# Reading a nanobody interface on a DUF5659 domain, one change at a time

The target is a DUF5659 domain-containing protein from bacteria of the candidate phyla, possibly one domain of a longer chain. The binder is a nanobody, a single antibody domain that reaches its target mainly through three loops, CDR1, CDR2 and CDR3. Every statement about binding here rests on computed structures and computed rankings, not on measurements.

Target sequence: MQAENSDYDNGYFTSSELSLCAALITLGFPLYSLDKTNPQKAVFVFKYTPDLDKTIEEFWSKQLRIEPISFFEAQRFVKSRIYGG

Starting nanobody: EVQLVESGGGLVQPGGSLRLSCAASGRTFDVPIMGWFRQAPGQEREFVALINTLIGTADYSDSAKGRFTISRDNAKNTVYLQMNSLKPEDTGVYFCAALVGYRGTPAYWGQGTQVTVSS

Modelled complex:
């Protein structure tokens, strides 16, 4: 699952998995940009950091623990960036 | 590169209030977590408060909960720490910090602003 909508490219991690992106934003990983050139598939671009790979692994293995109100706010942020201005 | 400039420190009586400011400049979107640490003489720096500048959620140390409020103004790239009900134990140098992730160590520090709570 992680490789289908996600990629590592020259110091960046990209993903269109919106729940993963919200989790990364909740935990404060740097969001570098949002690529919406494909209107059907928004791509979030995160700058690579040393903890990124471990966090992604924890997310997919259902071991990641994050504060739920913060995660909800991050999901709202992600939707706002995709559909808003 | 990110630069952080604190202001707002000073001398205040117990029970008083202060508002600290931290203006950030440079590549600030590289460090979405900002906040405050403090250091009393002879002690290590300790966490006070952090804010996720993208989504506005905050985290506080046990000693800060209920008395301190961290907030942000993204248009000015500035975070604030409102400190109420100050105690002599709050005395120290308050440093603004910018972090990559809550699990990371601070990547950037300000020079610090002195807060003294004394009768």
């Amino acid at each position: 699952m992680q490789a289908e909508n996600s990629d590592y490219d020259n110091g960046y991690f990209t993903s269109s998995e919106l729940s993963l992106c919200a989790a990364l934003i909740t935990l404060g990983f740097p969001l570098y940009s949002l690529d919406k050139t494909n209107p059907q598939k928004a791509v979030f671009v995160f700058k690579y950091t040393p903890d990124l790979d471990k966090t992604i692994e924890e997310f997919w293995s259902k071991q990641l623990r994050i504060e739920p109100i913060s995660f909800f706010e991050a999901q709202r942020f992600v939707k706002s960036r995709i559909y808003g201005g | 590169e990110v630069q952080l400039v604190e202001s707002g420190g000073g001398l205040v009586q117990p029970g008083g209030s202060l508002r600290l400011s931290c203006a950030a400049s440079g590549r600030t979107f590289d460090v979405p977590i900002m906040g405050w640490f403090r250091q009393a003489p002879g002690q290590e720096r300790e966490f006070v408060a952090l804010i996720n500048t993208l989504i506005g959620t905050a985290d506080y140390s046990d000693s800060a909960k209920g008395r301190f409020t961290i907030s942000r103004d993204n248009a000015k790239n500035t975070v604030y720490l409102q400190m109420n009900s100050l105690k002599p134990e709050d005395t120290g140098v308050y440093f603004c910090a910018a972090l990559v992730g809550y699990r990371g160590t601070p990547a950037y520090w300000g020079q610090g602003t002195q807060v003294t709570v004394s009768s």

Residues are numbered sequentially along each chain, not by an antibody scheme.

In the starting design, all three loops touch the target. In CDR1, the binder's Phe29 packs against the target's Tyr32, Asp30 forms a salt bridge with Lys47, and Pro32 and Ile33 rest on the turn around Gly28 and Pro30. Arg27 sits near Lys47, a like charge. In CDR2, the Asn52 side chain hydrogen-bonds to the backbone of the target's Ile25 and Thr26, while Leu54, Ile55 and Thr57 cover Leu31 and the helix carrying Ser70, Glu73, Ala74 and Phe77. In CDR3, Val100 packs on Pro30 and Thr49, Gly101 and Tyr102 pair backbone to backbone with Gly28 and Leu27, and Arg103 forms a salt bridge with Glu58.

Each design below is compared with the incumbent, the best design so far. The starting design is the first incumbent.

## 1. T57V

This change replaces the binder's Thr57, in CDR2, with valine. The outcome is no real predicted change, and the incumbent stays. Thr57 packs on the target's Ser70 and Glu73, and Val57 does the same. The two side chains are close in size, which probably explains the tie. Elsewhere, the binder's Arg103 picks up a hydrogen bond to the target's Thr55, with no visible benefit.

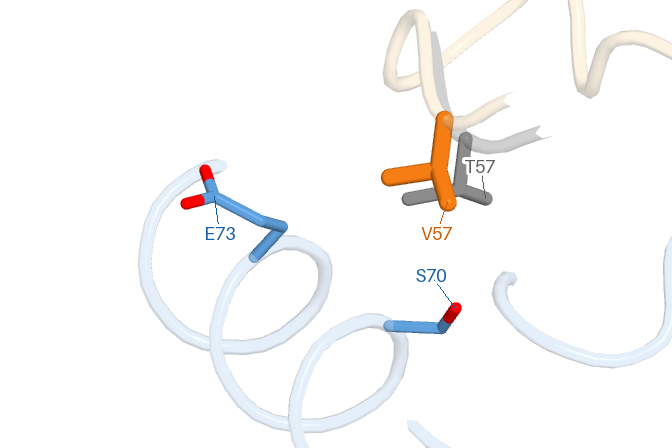
T57V beside the target's Ser70 and Glu73, with the old side chain in gray, the new one in orange and the target's residues in blue. Only one of the repeated predictions is pictured each time, with dashes for its possible hydrogen bonds; some don't hold up in repeat predictions, and the text doesn't count them.

## 2. D30Y + P32V + I55H

Two changes fall in CDR1 and one in CDR2. Together they bring a large predicted loss, so the incumbent stays. Asp30 had its salt bridge with the target's Lys47, Pro32 its packing on Gly28 and Pro30, and Ile55 its packing on Ala74 and Phe77. The new side chains cannot be placed reliably. One plausible contributor is histidine, which is more polar than isoleucine and so a poorer match for Ala74 and Phe77, but the three effects cannot be separated.

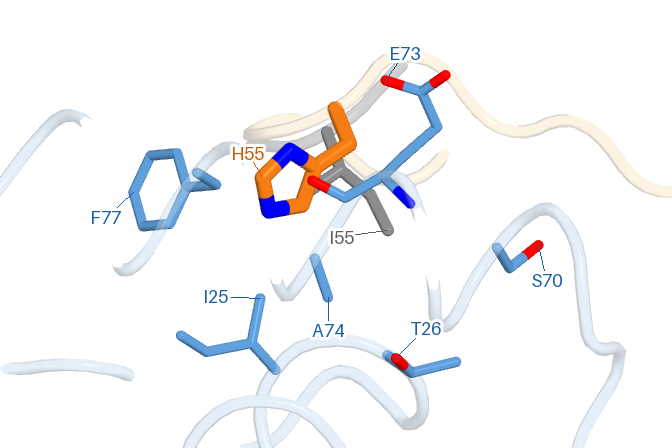
I55H, laid onto the earlier design's pose, near the target's Ser70, Glu73, Ala74 and Phe77.

## 3. I33V + T57S + Y102R

This design changes one residue in each loop. It shows a large predicted loss, and the incumbent is kept. Ile33 had packed on the target's Gly28, Thr57 on Ser70 and Glu73, and Tyr102 on Leu27, where its backbone also forms a hydrogen bond. The prediction does not settle where the replacements go. Valine and serine are each slightly smaller than what they replace, so some packing may be lost, but no single change can be blamed.

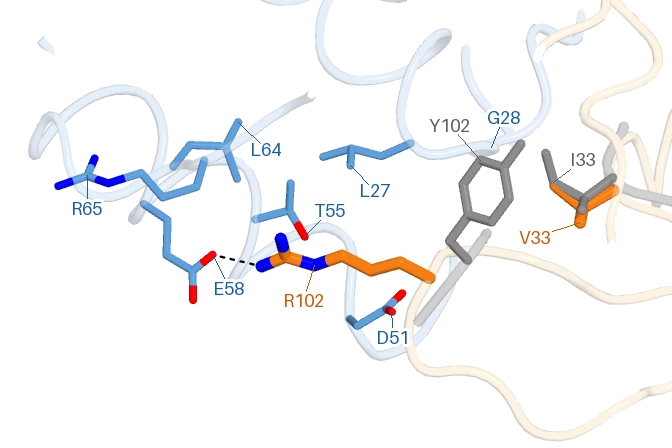
Y102R and I33V near the target's Leu27, Gly28, Asp51, Thr55 and Glu58.

## 4. Y102W + R103K

Both changes are neighbors in CDR3. The result is a predicted loss, plain but not among the largest, and the incumbent stays. Before the change, Tyr102 packs on the target's Leu27 and Arg103 forms a salt bridge with Glu58. Tryptophan is still aromatic and lysine still positive, so the broad chemistry is preserved. With no dependable pose for either one, the contacts do not explain the drop.

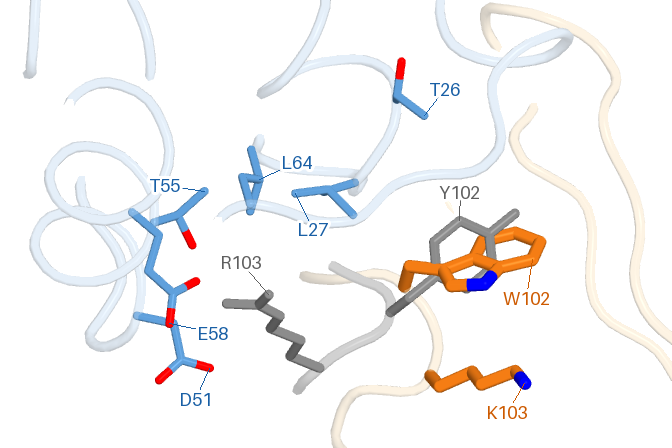
Y102W and R103K near the target's Leu27, Asp51, Thr55 and Glu58.

## 5. P32V + G101W + R103K

Here one CDR1 change joins two in CDR3. A large predicted loss follows, and the incumbent holds. Pro32 had packed on the target's Gly28 and Pro30, Gly101 had paired with Gly28 through its backbone, and Arg103 had bridged to Glu58. The new arrangement is unclear. Tryptophan is far bulkier than glycine, and it may not fit where the two backbones run so close, though the other two changes could matter as well.

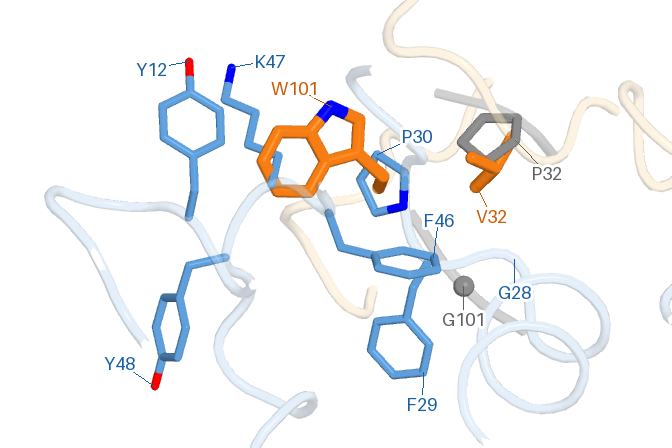
G101W and P32V, laid onto the earlier design's pose, near the target's Gly28, Phe29, Pro30 and Lys47.

## 6. P32E + V100Y

These changes sit in CDR1 and CDR3, and both positions touch the target's Pro30. The design suffers a large predicted loss and is set aside. Pro32 had also packed on Gly28, and Val100 on Thr49. Neither new side chain has a position worth trusting. Glutamate brings a charge to a spot that had been served by nonpolar packing, a likely handicap, but tyrosine's share is unknown.

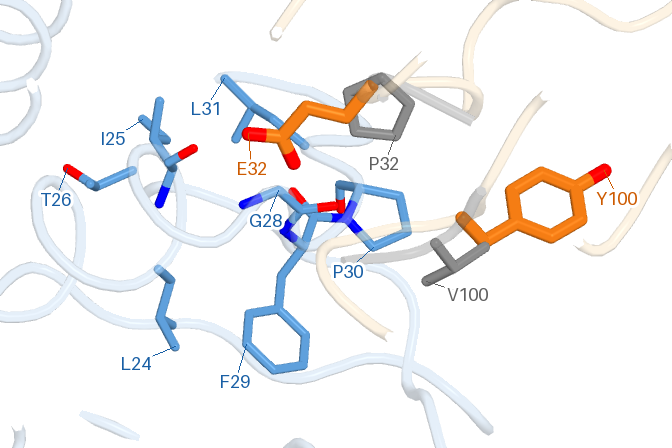
P32E and V100Y, laid onto the earlier design's pose, near the target's Gly28, Phe29, Pro30 and Leu31.

## 7. F29W + I55R + R103Y

One residue changes in each loop. The prediction is again a large loss, and the incumbent remains. Phe29 had packed on the target's Tyr32, Ile55 on Ala74 and Phe77, and Arg103 had its salt bridge with Glu58. The replacements are not placed with any certainty. Tyrosine carries no positive charge to offer Glu58, and arginine puts a charge near Ala74 and Phe77; either could hurt, and the trial cannot say which does.

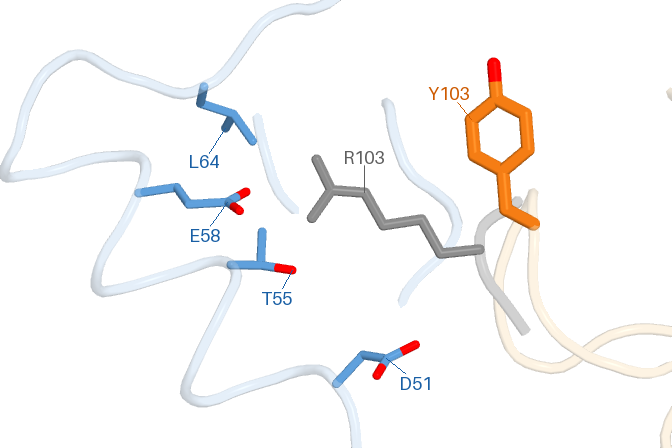
R103Y, laid onto the earlier design's pose, near the target's Asp51, Thr55, Glu58 and Leu64.

## 8. D30G

This single change in CDR1 removes the side chain of Asp30. It gives a plain predicted loss, and the incumbent stays. Asp30 had packed on the target's Lys47 and formed a salt bridge with it. The new pose is uncertain, but glycine has no side chain with which to do either, and that probably accounts for the drop.

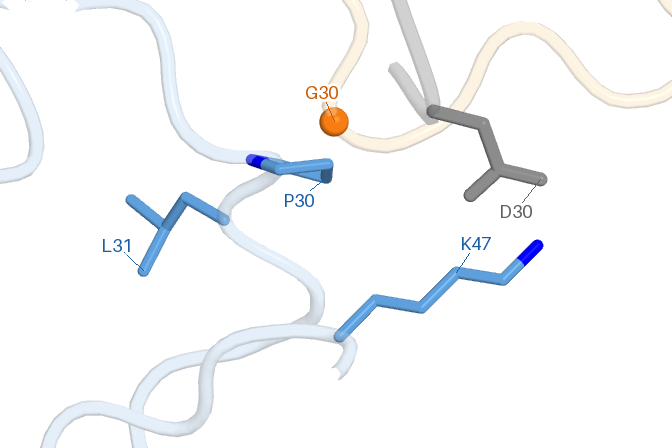
D30G near the target's Pro30, Leu31 and Lys47.

## 9. D30I

The same position now receives isoleucine. The design ranks level with the incumbent, no real predicted change, so it is not carried forward. The salt bridge with the target's Lys47 is gone. In its place, the backbone of Ile30 bonds to the backbone of Leu31, and the binder's Phe29 now packs on the target's Pro30 and Lys47. The binder's Arg27 is also no longer close to Lys47. These shifts may offset the lost charge pair, so the salt bridge looks useful but not indispensable.

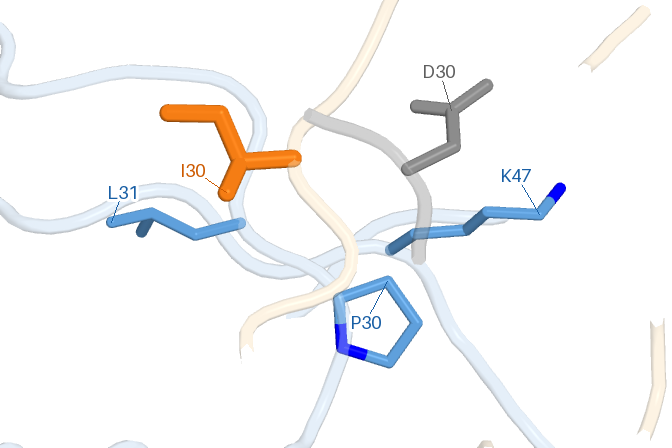
D30I near the target's Pro30, Leu31 and Lys47.

## 10. G104Y

This change puts a large aromatic side chain at the binder's Gly104, in CDR3. It causes a large predicted loss, and the incumbent stays. Gly104 makes only slight contact with the target's Asp51, so little direct binding is at stake. The new pose is unreliable; the likeliest reason is size, with tyrosine needing room that glycine does not.

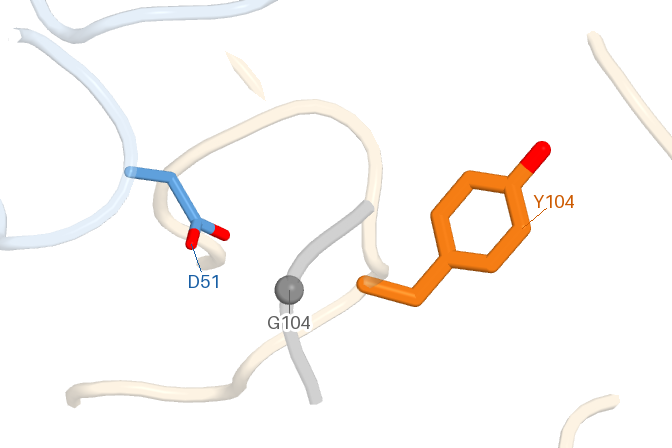
G104Y near the target's Asp51.

## 11. F29W + L54M

One change falls in CDR1 and the other in CDR2. The pair yields a predicted gain, and this design becomes the incumbent. The contacts shift more than they grow: Phe29 had packed on the target's Tyr32, while Trp29 only grazes Pro30; Leu54 had packed on Leu31 and Phe77, while Met54 packs on Ile25 and Gly28. Methionine's flexible, nonpolar chain may suit that surface, but the trial does not show which change helps.

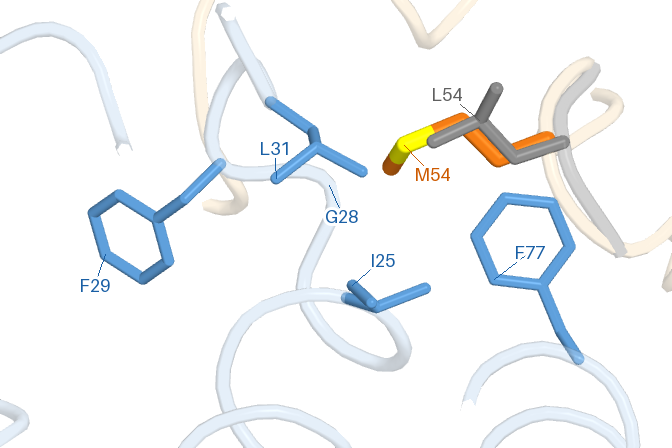
L54M near the target's Ile25, Gly28, Leu31 and Phe77.

## 12. D30E

On the new incumbent, Asp30 becomes glutamate. This brings another predicted gain, and the design takes over as incumbent. Glu30 keeps both the packing and the salt bridge with the target's Lys47. Next to it, the binder's Trp29 now packs on Pro30, Leu31 and Tyr32. Glutamate has the same charge on a longer side chain, which may let the loop settle better; because the change is made alone, the gain belongs to it.

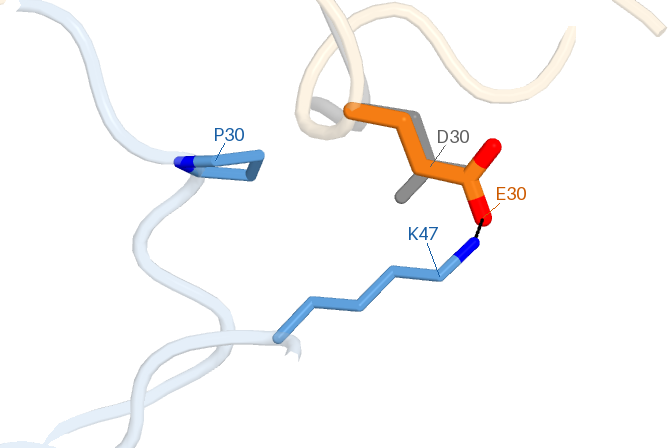
D30E near the target's Pro30 and Lys47.

## 13. N52R

This change swaps the binder's Asn52, in CDR2, for arginine. The outcome is a large predicted loss, and the incumbent stays. Asn52 hydrogen-bonds to the backbone of the target's Ile25 and Thr26. Arg52 keeps the bond to Thr26, loses the one to Ile25, and adds contacts with Ser70. By count, that looks like an improvement, so the contacts alone do not explain the result. Arginine's greater size may be the cost.

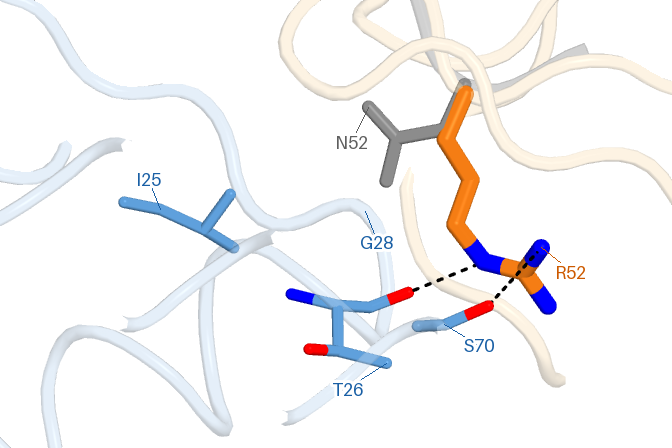
N52R near the target's Ile25, Thr26, Gly28 and Ser70.

## 14. Y102F + R103N + G104D

Three consecutive CDR3 residues change. The design takes a large predicted loss, and the incumbent is unchanged. Tyr102 had packed on the target's Leu27, Arg103 had its salt bridge with Glu58, and Gly104 lay near Asp51. The rebuilt stretch has no settled position. Asparagine cannot replace arginine's charge opposite Glu58, and aspartate adds a negative charge near Asp51; both are reasonable suspects, neither proven.

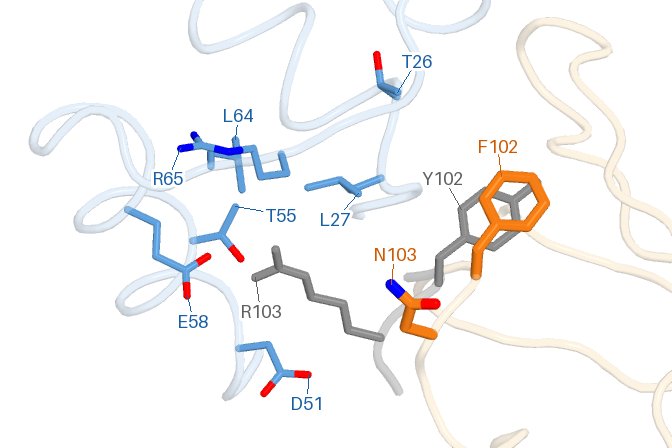
Y102F and R103N, laid onto the earlier design's pose, near the target's Leu27, Asp51, Thr55 and Glu58.

## 15. W29D + E30I + M54L

Two changes fall in CDR1 and one in CDR2, all at positions altered earlier. The result is a large predicted loss, and the incumbent stays. Trp29 had packed on the target's Pro30, Leu31, Tyr32 and Lys47; Asp29 only skims the first three. Ile30 loses the salt bridge with Lys47, and Leu54 keeps Ile25 but not Gly28 or Phe77. Aspartate is small and charged, a weak substitute for a broad aromatic ring, though the loss is shared among three changes.

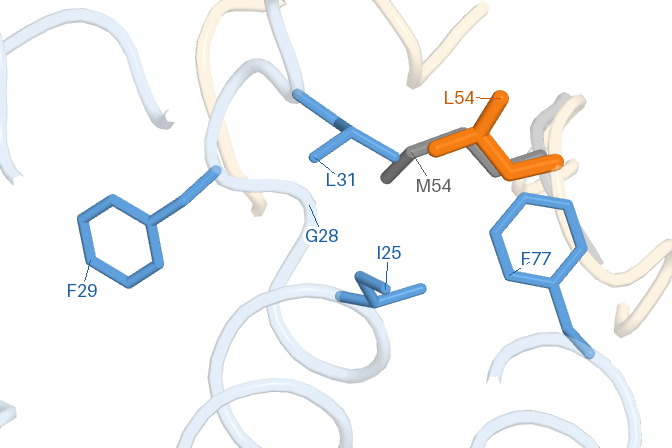
M54L near the target's Ile25, Gly28, Leu31 and Phe77.

## 16. L99K + V100W + Y102R

All three changes are in CDR3. Together they give a predicted gain, and this design becomes the incumbent. Residue 99 has no steady contact with the target before or after. Trp100 packs on the target's Pro30 and Thr49, as Val100 did. Arg102 changes most: it packs on Leu27, Phe29 and Thr55, hydrogen-bonds to Thr55, and forms a salt bridge with Glu58, taking over from the binder's Arg103, which loses its own. Positive arginine suits negative Glu58, a likely part of the gain, yet Y102R also appeared in the losing third design, so its companions or the background must matter.

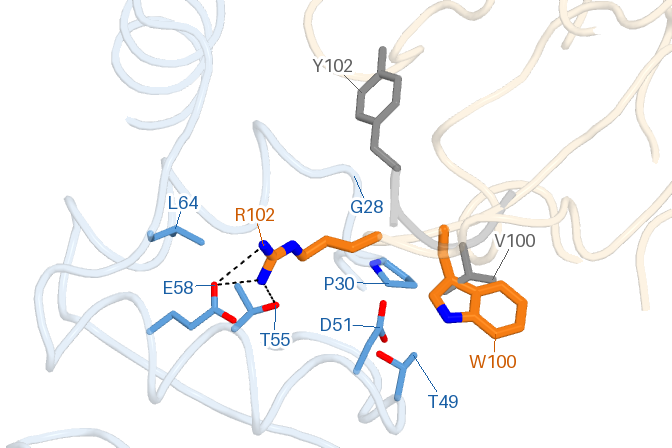
Y102R and V100W near the target's Pro30, Thr49, Asp51, Thr55 and Glu58.

## 17. N52W

Asn52 is replaced again, this time by tryptophan. It is a large predicted loss, and the incumbent stays. The Asn52 side chain had bonded to the backbone of the target's Ile25 and Thr26. Where the tryptophan goes is not clear, but it is much larger and less suited to hydrogen bonding, so it probably cannot fill the same role.

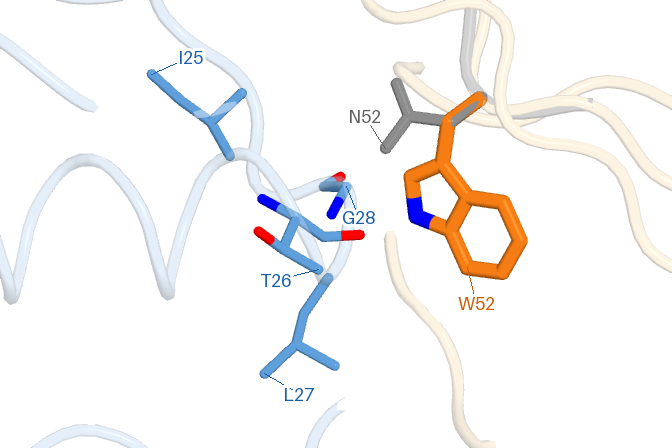
N52W, laid onto the earlier design's pose, near the target's Ile25, Thr26, Leu27 and Gly28.

## The final design

The best design is the one from the sixteenth trial. It carries F29W + D30E + L54M + L99K + V100W + Y102R, and shows a large predicted gain over the start.

Final nanobody: EVQLVESGGGLVQPGGSLRLSCAASGRTWEVPIMGWFRQAPGQEREFVALINTMIGTADYSDSAKGRFTISRDNAKNTVYLQMNSLKPEDTGVYFCAAKWGRRGTPAYWGQGTQVTVSS

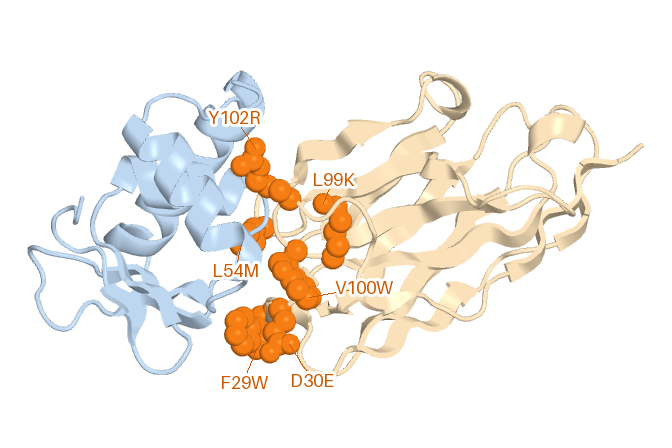
The whole final complex, with the target in pale blue, the binder in pale orange and the side chains that differ from the start as orange spheres.

## What this target wants from a binder

The predictions favor a binder that grips the target's Lys47 with an acid at position 30. Tested alone, glutamate beats aspartate, isoleucine matches aspartate, and glycine is worse. Beside it, a broad aromatic residue at 29 can cover Pro30, Leu31 and Tyr32, though tryptophan's benefit was only seen together with L54M.

In CDR2, Asn52 is the clearest residue to keep: it is compact, it bonds to the backbone of Ile25 and Thr26, and both larger replacements fail on their own. Nonpolar side chains at 54 and 55 suit the surface around Ile25, Ala74 and Phe77; histidine and arginine at 55 appear only in losing groups. Position 57 accepts threonine or valine equally.

In CDR3, Glu58 calls for a positive partner. Arginine at 102 fills that role in the final design, with tryptophan at 100 against Pro30 and Thr49, but their separate contributions are unknown. Gly104 should stay small, since tyrosine alone is costly there. Gly101 and Pro32 are also sensible to keep, on weaker evidence, because their replacements were only tried in groups.

What to avoid is bulk at 52 and 104, and the loss of the side chain at 30. More contacts do not guarantee a better prediction, as N52R shows.